Student: The target is the divalent-cation tolerance protein CutA: MLLIFSTFPSKKEAEAPAENAVKKGLAKCANIFPCSSIYKWKGKIQNEKEWVLELKASEKKYAEIESLLLKSHPYELPAIYAIKAERISGKFNAWIRD

The starting antibody Fv is: VH: QVQLVQSGAEVKKPGSSVKVSCKASGYSLSGDLLHWVRQAPGQGLEWIGWIYALNDFTEYNEKFKGKATITADESTNTAYMELSSLRSEDTAVYYCARDLDKRGLYYWGQGTLVTVSS VL: DIQMTQSPSTLSASVGDRVTITCRSSQSLYNRLRQNRLEWYQQKPGKAPKLLIYKISNLASGVPARFSGSGSGTEFTLTISSLQPDDFATYYCFQTYSKPFTFGQGTKVEVK

Backbone model:
């Protein structure tokens, strides 16, 4: 199972690809949560509210999910990355892989 | 040569539906976003929505949600837009347009006039 | 929704004139993480629009160098440095910064 992450400037903009991915079976579920993004821009520290999209999907779906996010993302260089789950409960893993 | 060729003009009665086609040639439709835009007679341009055909991902201008349904068929390299419950104010030229890697709408179909009259 | 307002609505000009069209957005289109997606299109009667400028100032492929775009924040301009006979048309700005994407109402450039 992969946790696939991307950060969005608004909740609504994260919800659109999340709903599509779940409806089309690319991901089994999605979580969306707010965060504070801290980074340097033109010599100054920024602190902005963003929304993290976390998609739970099989490894087979990564390339399709990445393509969806890259093509539709409101950012020019969106953060898109995945983490492989080390341990997963059996019934949940079976549902993700279904 | 990259081309988008749309279906011909349609005359429809109020309450009916219409399905406009947009056939791509010279490239694969699945590689880029395809937009739909309308222009009522003597008026400006209005964005309807888009599709990413590879994932069947659509987004709509809220104004057209429930009115327009955008689909694509990768096997025929063709996109479609269906307009339901047609009213006279839906009379417009409807365009499909290819968004080239988020660098703008480089390629446009020739447009399809949909006329809704009783 | 972001409203795009063009000025002037109609512009009378002669071949060789410098033409400037202004587009104003109801909200800033600046964000360092989003592309500043402000585009300019040319449309002639009975024809589809043609892309001229993308991302505010980038000239689209095959577009003559007499066209240029500039601006930031809420105010953007299209300039034609020396108007040619082929340039009599209607021009639209278009924002793809935030959904729904919206066009300006258009500026008709016509023969003086």
């Amino acid at each position: 199972m992969l946790l696939i992450f991307s950060t969005f400037p608004s909740k609504k903009e994260a919800e659109a690809p999340a709903e599509n991915a779940v409806k089309k079976g690319l991901a089994k579920c999605a979580n969306i949560f707010p965060c504070s993004s801290i980074y340097k821009w033109k010599g100054k520290i920024q602190n902005e509210k963003e929304w993290v999209l976390e998609l739970k999907a099989s490894e087979k779906k990564y390339a399709e999910i990445e393509s969806l996010l890259l093509k539709s993302h409101p950012y020019e260089l969106p953060a898109i990355y995945a983490i492989k789950a080390e341990r997963i409960s059996g019934k949940f893993n079976a549902w993700i892989r279904d | 040569q990259v081309q988008l060729v749309q279906s011909g003009a349609e005359v429809k009665k109020p309450g009916s539906s219409v399905k406009v086609s947009c056939k791509a040639s010279g490239y694969s439709l699945s590689g880029d976003l395809l937009h739909w835009v309308r222009q009522a007679p003597g008026q400006g341009l209005e964005w309807i929505g888009w599709i990413y055909a590879l994932n069947d991902f659509t987004e709509y201008n809220e104004k057209f949600k429930g009115k327009a349904t955008i689909t694509a068929d990768e096997s025929t390299n063709t996109a479609y837009m269906e307009l339901s419950s047609l009213r006279s104010e839906d009379t417009a030229v409807y365009y499909c347009a290819r968004d080239l890697d988020k660098r703008g709408l480089y390629y446009w179909g020739q447009g399809t006039l949909v006329t809704v009259s009783s | 929704d972001i409203q795009m307002t063009q000025s002037p609505s109609t512009l009378s000009a002669s071949v060789g004139d410098r033409v400037t069209i202004t587009c104003r957005s109801s909200q800033s289109l600046y964000n360092r993480l989003r592309q500043n997606r402000l585009e300019w299109y040319q449309q002639k009667p009975g024809k589809a629009p043609k892309l001229l400028i993308y991302k505010i100032s980038n000239l689209a492929s095959g577009v003559p160098a007499r066209f240029s775009g500039s601006g930031s924040g809420t105010e953007f301009t299209l300039t034609i440095s020396s108007l040619q006979p082929d340039d009599f048309a209607t021009y639209y700005c278009f924002q793809t910064y935030s959904k729904p994407f919206t066009f300006g109402q258009g500026t008709k450039v016509e023969v003086k």

Where do they meet?

Tutor: Heavy-chain loops cover the target helices around N20 and L68, while CDR-L1 meets Y39, W41, Y75 and nearby acidic residues. Binder residues carry H: or L: and are numbered sequentially along each chain; target residues have no prefix. All structures and outcomes here are computed, not measured.

Student: Trial 1 is H:D56E+H:D101I. H:D56 contacts N20 and salt-bridges K24; H:D101 grazes K71. What happens?

Tutor: The calculation strongly disfavors it against the start, our reference until something beats it. No reliable pose emerges, so contacts cannot explain why.

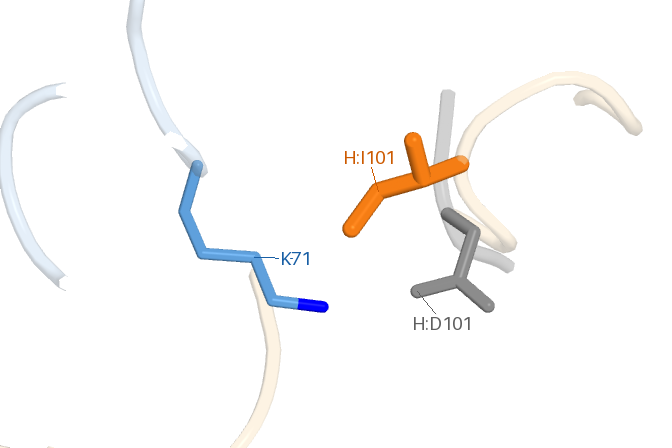
H:D101I overlaid on the earlier pose near K71, with the old side chain gray, the new orange and target residues blue. Here and below, any dashes link polar atoms that lie close in one sampled model; the description keeps to bonds found in a majority of the models.

Student: And H:G31K+L:R32Y? The glycine's backbone hydrogen-bonds K71; the arginine lies against Y39 and W41 and pairs with E48.

Tutor: Binding is less likely, by the model, and placement is uncertain. Losing either glycine's flexibility or arginine's charge might matter.

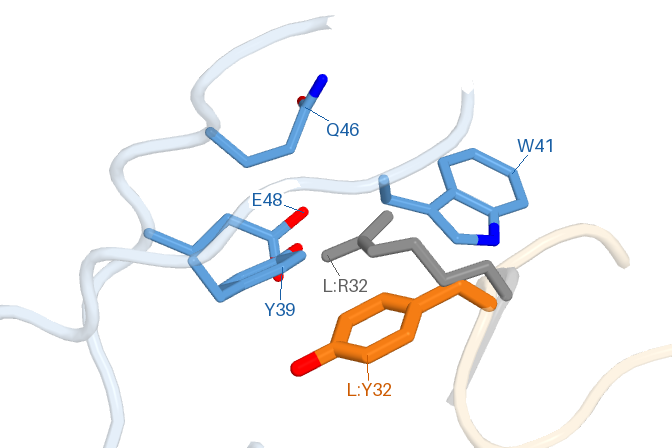
L:R32Y beside Y39, W41, Q46 and E48.

Student: What about H:L54M+L:L33F? H:L54 brushes S67; L:L33 touches Y39 and Y75 and bonds to E76, backbone to backbone.

Tutor: This is expected to reduce affinity. Without a dependable pose, crowding by phenylalanine is only a guess.

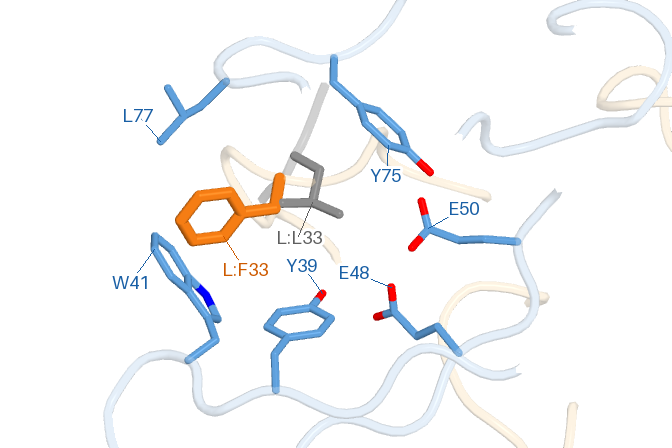
L:L33F among Y39, E48, E50 and Y75.

Student: Trial 4 is L:R34I+L:Q35L. The arginine touches P9 and Y75 and pairs with E13; the glutamine hydrogen-bonds E76.

Tutor: The calculation favors it, making it the reference. L:I34 rests on Y75 and L:L35 on E76, while L:R37 gains a hydrogen bond to the P74 backbone. H:N55 trades L26 and E64 for a backbone bond to N20. Nonpolar side chains may seat CDR-L1 better, though neither substitution is isolated.

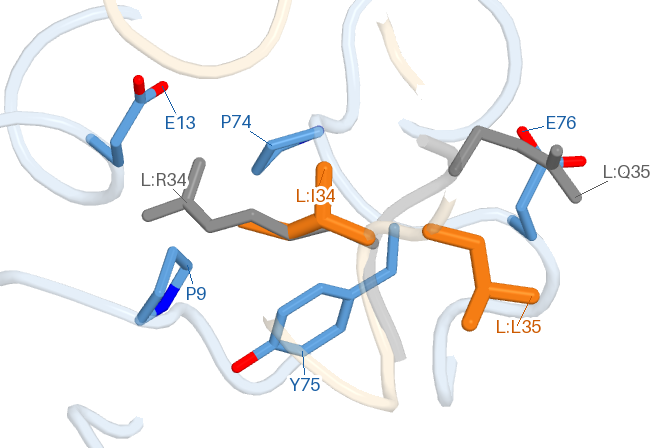
L:R34I+L:Q35L with P9, E13, Y75 and E76.

Student: How does H:F57Y+L:K55L fare? H:F57 nestles among A16, P17, N20, L68 and S72; L:K55 salt-bridges E76.

Tutor: It is disfavored by the calculation. Tyrosine keeps the same neighbors, but leucine finds no lasting partner. The lost lysine bridge may be the cost, although H:R103 now pairs with E76.

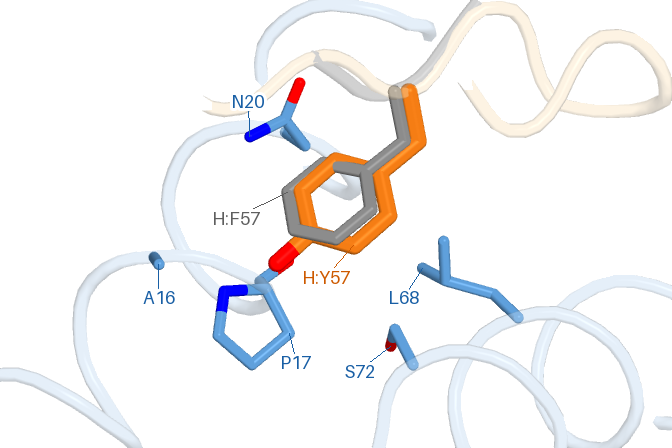
H:F57Y amid A16, P17, N20, L68 and S72.

Student: Next is H:K102Q+L:R32K. H:K102, in CDR-H3, hydrogen-bonds the backbone of L70 and H73; L:R32 engages W41, Q46 and E48.

Tutor: The model makes binding far less likely and settles on no pose. Glutamine may serve those backbone carbonyls poorly, and lysine lacks arginine's flat, stackable end.

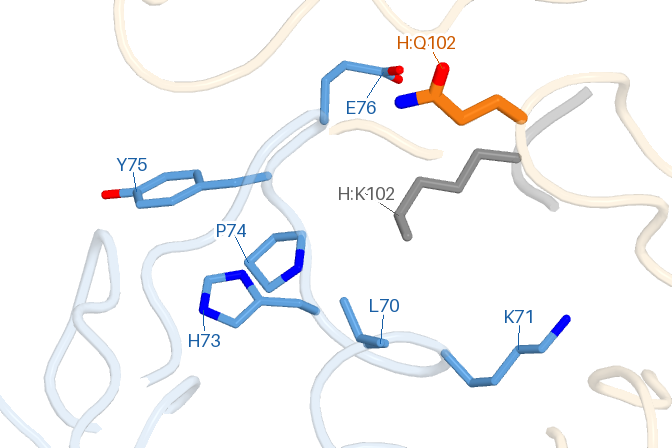
H:K102Q overlaid on the earlier pose near L70, K71 and H73.

Student: And L:L33I+L:K99D? L:L33 contacts Y75 and the E76 backbone; L:K99, in CDR-L3, pairs with E13.

Tutor: Affinity is expected to fall sharply. There is no trustworthy pose, but aspartate would plausibly repel E13.

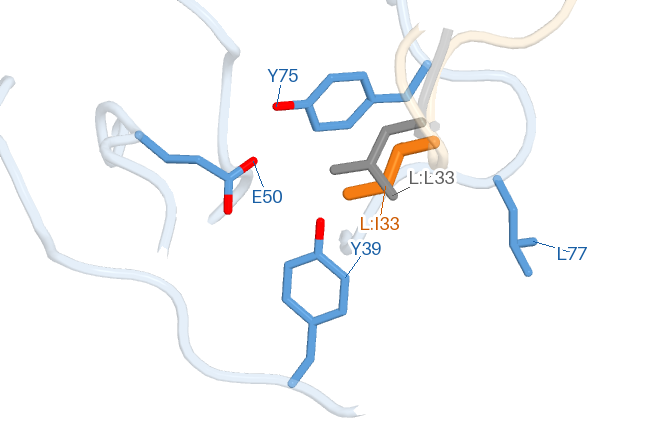
L:L33I near Y39, E50 and Y75.

Student: Trial 8 is H:K102S+L:R37E. The lysine bonds to the L70 and H73 backbone; the arginine bonds to P74's and salt-bridges E76.

Tutor: It is heavily disfavored by the calculation, with placement unresolved. Serine is probably too short for those carbonyls, and glutamate would bring a like charge toward E76.

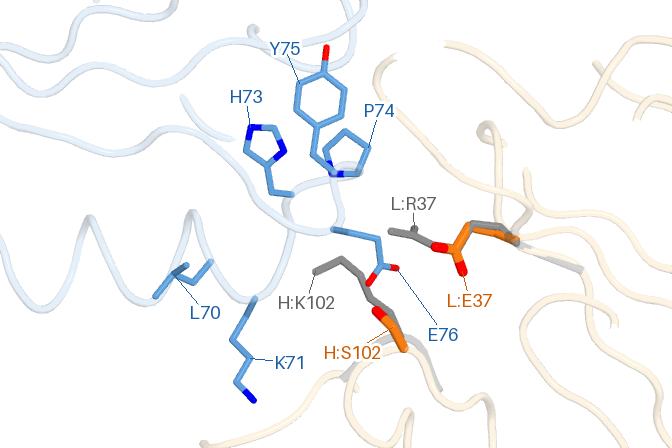
H:K102S+L:R37E overlaid on the earlier pose by L70, H73, P74 and E76.

Student: What of L:R32Y+L:I34R? L:R32 meets W41, Q46 and E48; L:I34 touches Y75.

Tutor: The pair is less likely to bind, by the model. Tyrosine lies on Y39 and W41 without the polar bonds. The restored arginine reaches P9 and Y75 but forms no E13 bridge. L:R37 and L:K99 lose their bridges too, suggesting a shifted light chain.

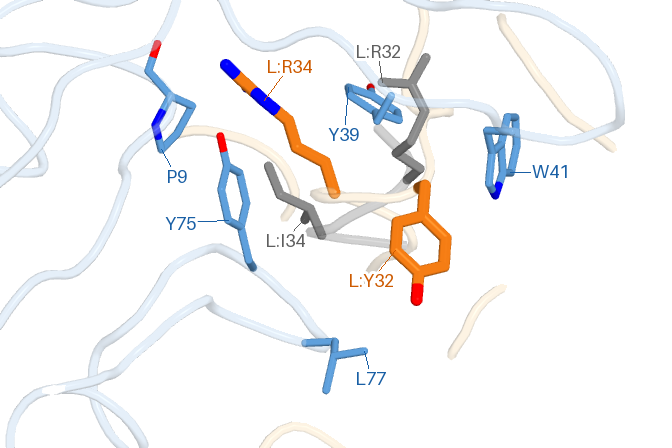
L:R32Y+L:I34R near P9, Y39, W41 and Y75, with the old binder overlaid on the new pose.

Student: And H:Y52W+H:F57W? H:Y52 hydrogen-bonds S67 and leans on L68 and K71; H:F57 sits between the helices carrying A16 and L68.

Tutor: A large reduction in affinity is expected. Both tryptophans keep the old packing partners, but the S67 hydrogen bond disappears and H:N55 leaves L68. The bigger rings may displace CDR-H2, though these modest changes hardly explain so large a drop.

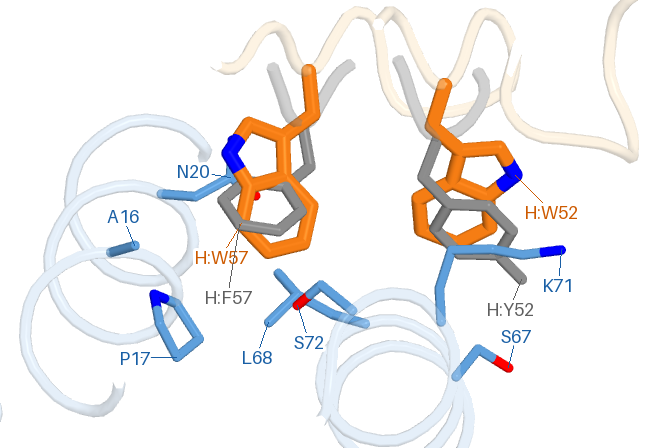
H:Y52W+H:F57W against A16, N20, S67, L68 and K71.

Student: Trial 11 is H:E59D+L:L35Y. H:E59 touches A16, close to the like-charged E13; L:L35 rests on E76.

Tutor: The calculation disfavors it. Aspartate scarcely reaches A16, tyrosine moves onto W41, and H:N55's bond to N20 and H:D56's bridge to K24 vanish. Those losses may outweigh any relief from repulsion.

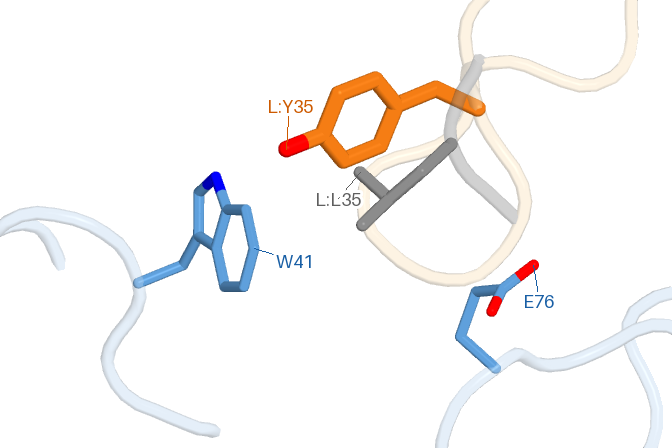
L:L35Y with W41 and E76.

Student: How about H:N55S+L:L33K? H:N55 touches L68 and bonds to N20 through backbone; L:L33 contacts Y75 and the E76 backbone.

Tutor: This is expected to enhance affinity and becomes the reference. Both positions keep their contacts, while lysine adds packing against Y39 and salt bridges to E48 and E50. Its hydrocarbon stem seems to suit the aromatics and its charged tip the acids, though serine may also contribute.

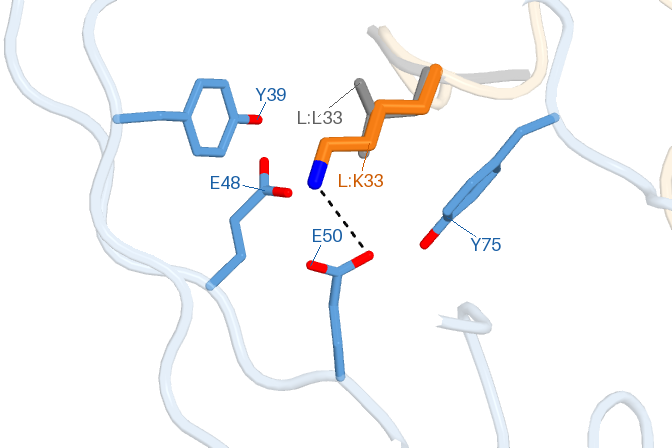
L:L33K among Y39, E48, E50 and Y75.

Student: Next is H:L54Y+L:K55N. The leucine skims E64 and S67; the lysine pairs with E76.

Tutor: By the model, binding becomes less likely. Tyrosine settles against E64 and S67, but asparagine holds nothing steadily, and H:K102 loses its L70 bond. Both trials removing L:K55 fall behind, suggesting its charge matters, although neither changes it alone.

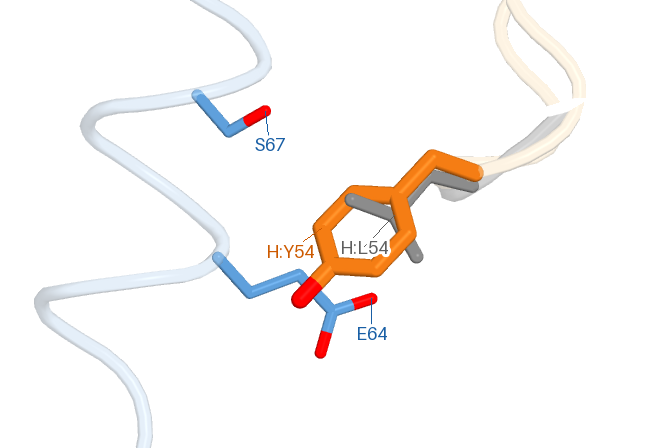
H:L54Y beside E64 and S67.

Student: And H:Y52D+H:S55N? The tyrosine spans S67, L68 and K71; the serine contacts N20 and L68.

Tutor: It is expected to reduce affinity. Aspartate salt-bridges K71, but H:D32 loses its own bridge there, and asparagine keeps only L68. Apparently the ring's packing is surrendered merely to exchange one bridge for another.

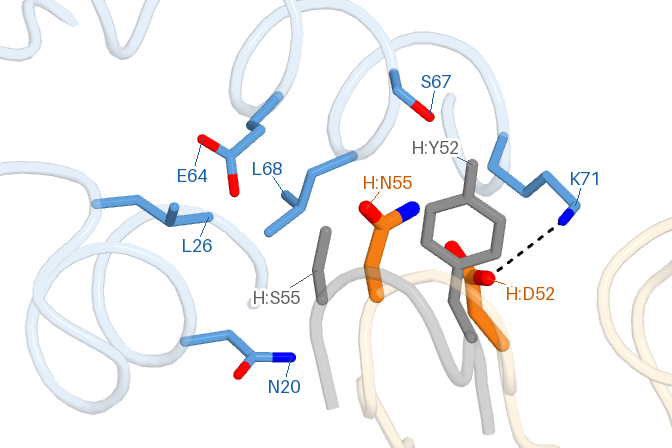
H:Y52D+H:S55N with N20, S67, L68 and K71.

Student: Trial 15 is H:S55F+L:R32P. The serine meets N20 and L68; the arginine touches Y39 and W41, hydrogen-bonds Q46 and pairs with E48.

Tutor: Favored by the calculation, it becomes the reference. Phenylalanine keeps the N20 backbone bond and spreads over L26, E64, S67 and L68. Proline sits against Y39 and W41. Broader packing and perhaps a stiffer loop seem to outweigh the lost bridges from L:R32 to E48 and H:D56 to K24, but the substitutions' shares are unknown.

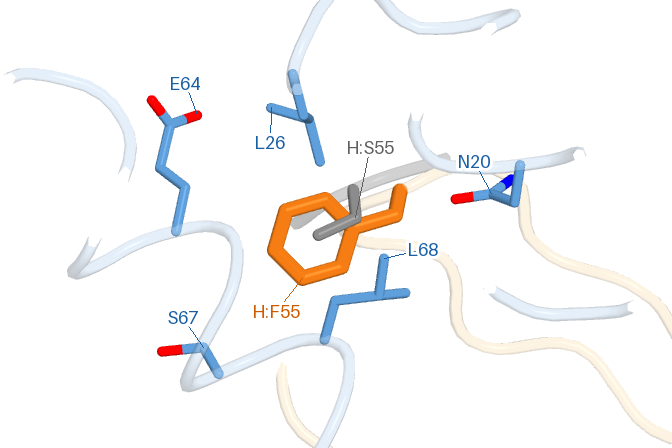
H:S55F among N20, L26, E64, S67 and L68.

Student: What about H:F55I+H:D101E? H:F55 covers that helical patch, and H:D101 now salt-bridges K71.

Tutor: The model finds it much less likely to bind. Isoleucine reaches only L68, glutamate hardly meets K71, and H:F57 loses A16 and P17. Reduced packing and the broken bridge probably both count.

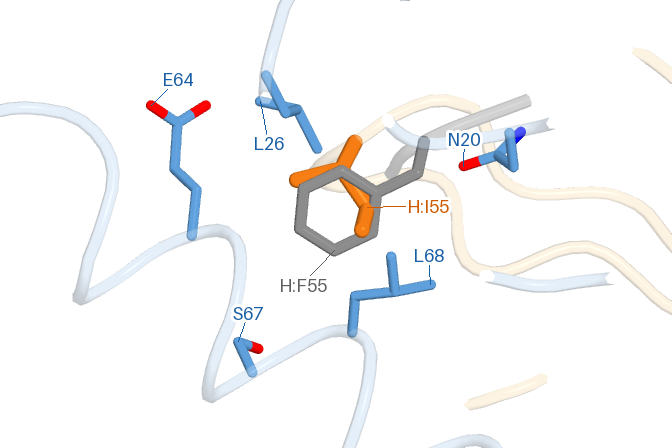
H:F55I near N20, L26, E64, S67 and L68.

Student: Which design is best overall?

Tutor: The trial 15 design, carrying H:N55F+L:R32P+L:L33K+L:R34I+L:Q35L. The calculation strongly favors it over the start and predicts its interface confidently. Its sequence is: VH: QVQLVQSGAEVKKPGSSVKVSCKASGYSLSGDLLHWVRQAPGQGLEWIGWIYALFDFTEYNEKFKGKATITADESTNTAYMELSSLRSEDTAVYYCARDLDKRGLYYWGQGTLVTVSS VL: DIQMTQSPSTLSASVGDRVTITCRSSQSLYNPKILNRLEWYQQKPGKAPKLLIYKISNLASGVPARFSGSGSGTEFTLTISSLQPDDFATYYCFQTYSKPFTFGQGTKVEVK

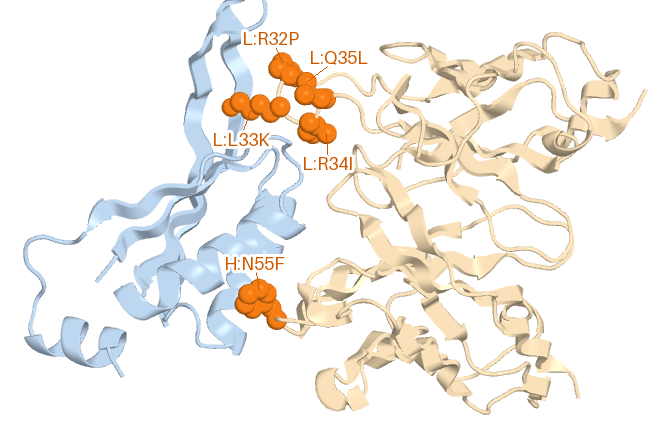
The final complex, with the target pale blue, the binder pale orange and side chains differing from the start as orange spheres.

Student: So what does this target want?

Tutor: On the helices, the predictions favor single aromatic rings at H:52, H:55 and H:57 around L68, aspartates at H:32 and H:101 for K71, and lysine at H:102 reaching the H73 backbone. Against Y39, W41 and Y75, they favor compact nonpolar residues at L:32, L:34 and L:35. The surrounding acids call for positive partners: L:K33 for E48 and E50, L:R37 and L:K55 for E76, and L:K99 for E13.

The predictions argue against removing or reversing those charges, paired tryptophans at H:52 and H:57, aromatics at L:32, L:33 or L:35, and replacing H:D101. Since substitutions come in pairs, each single-position preference remains an inference.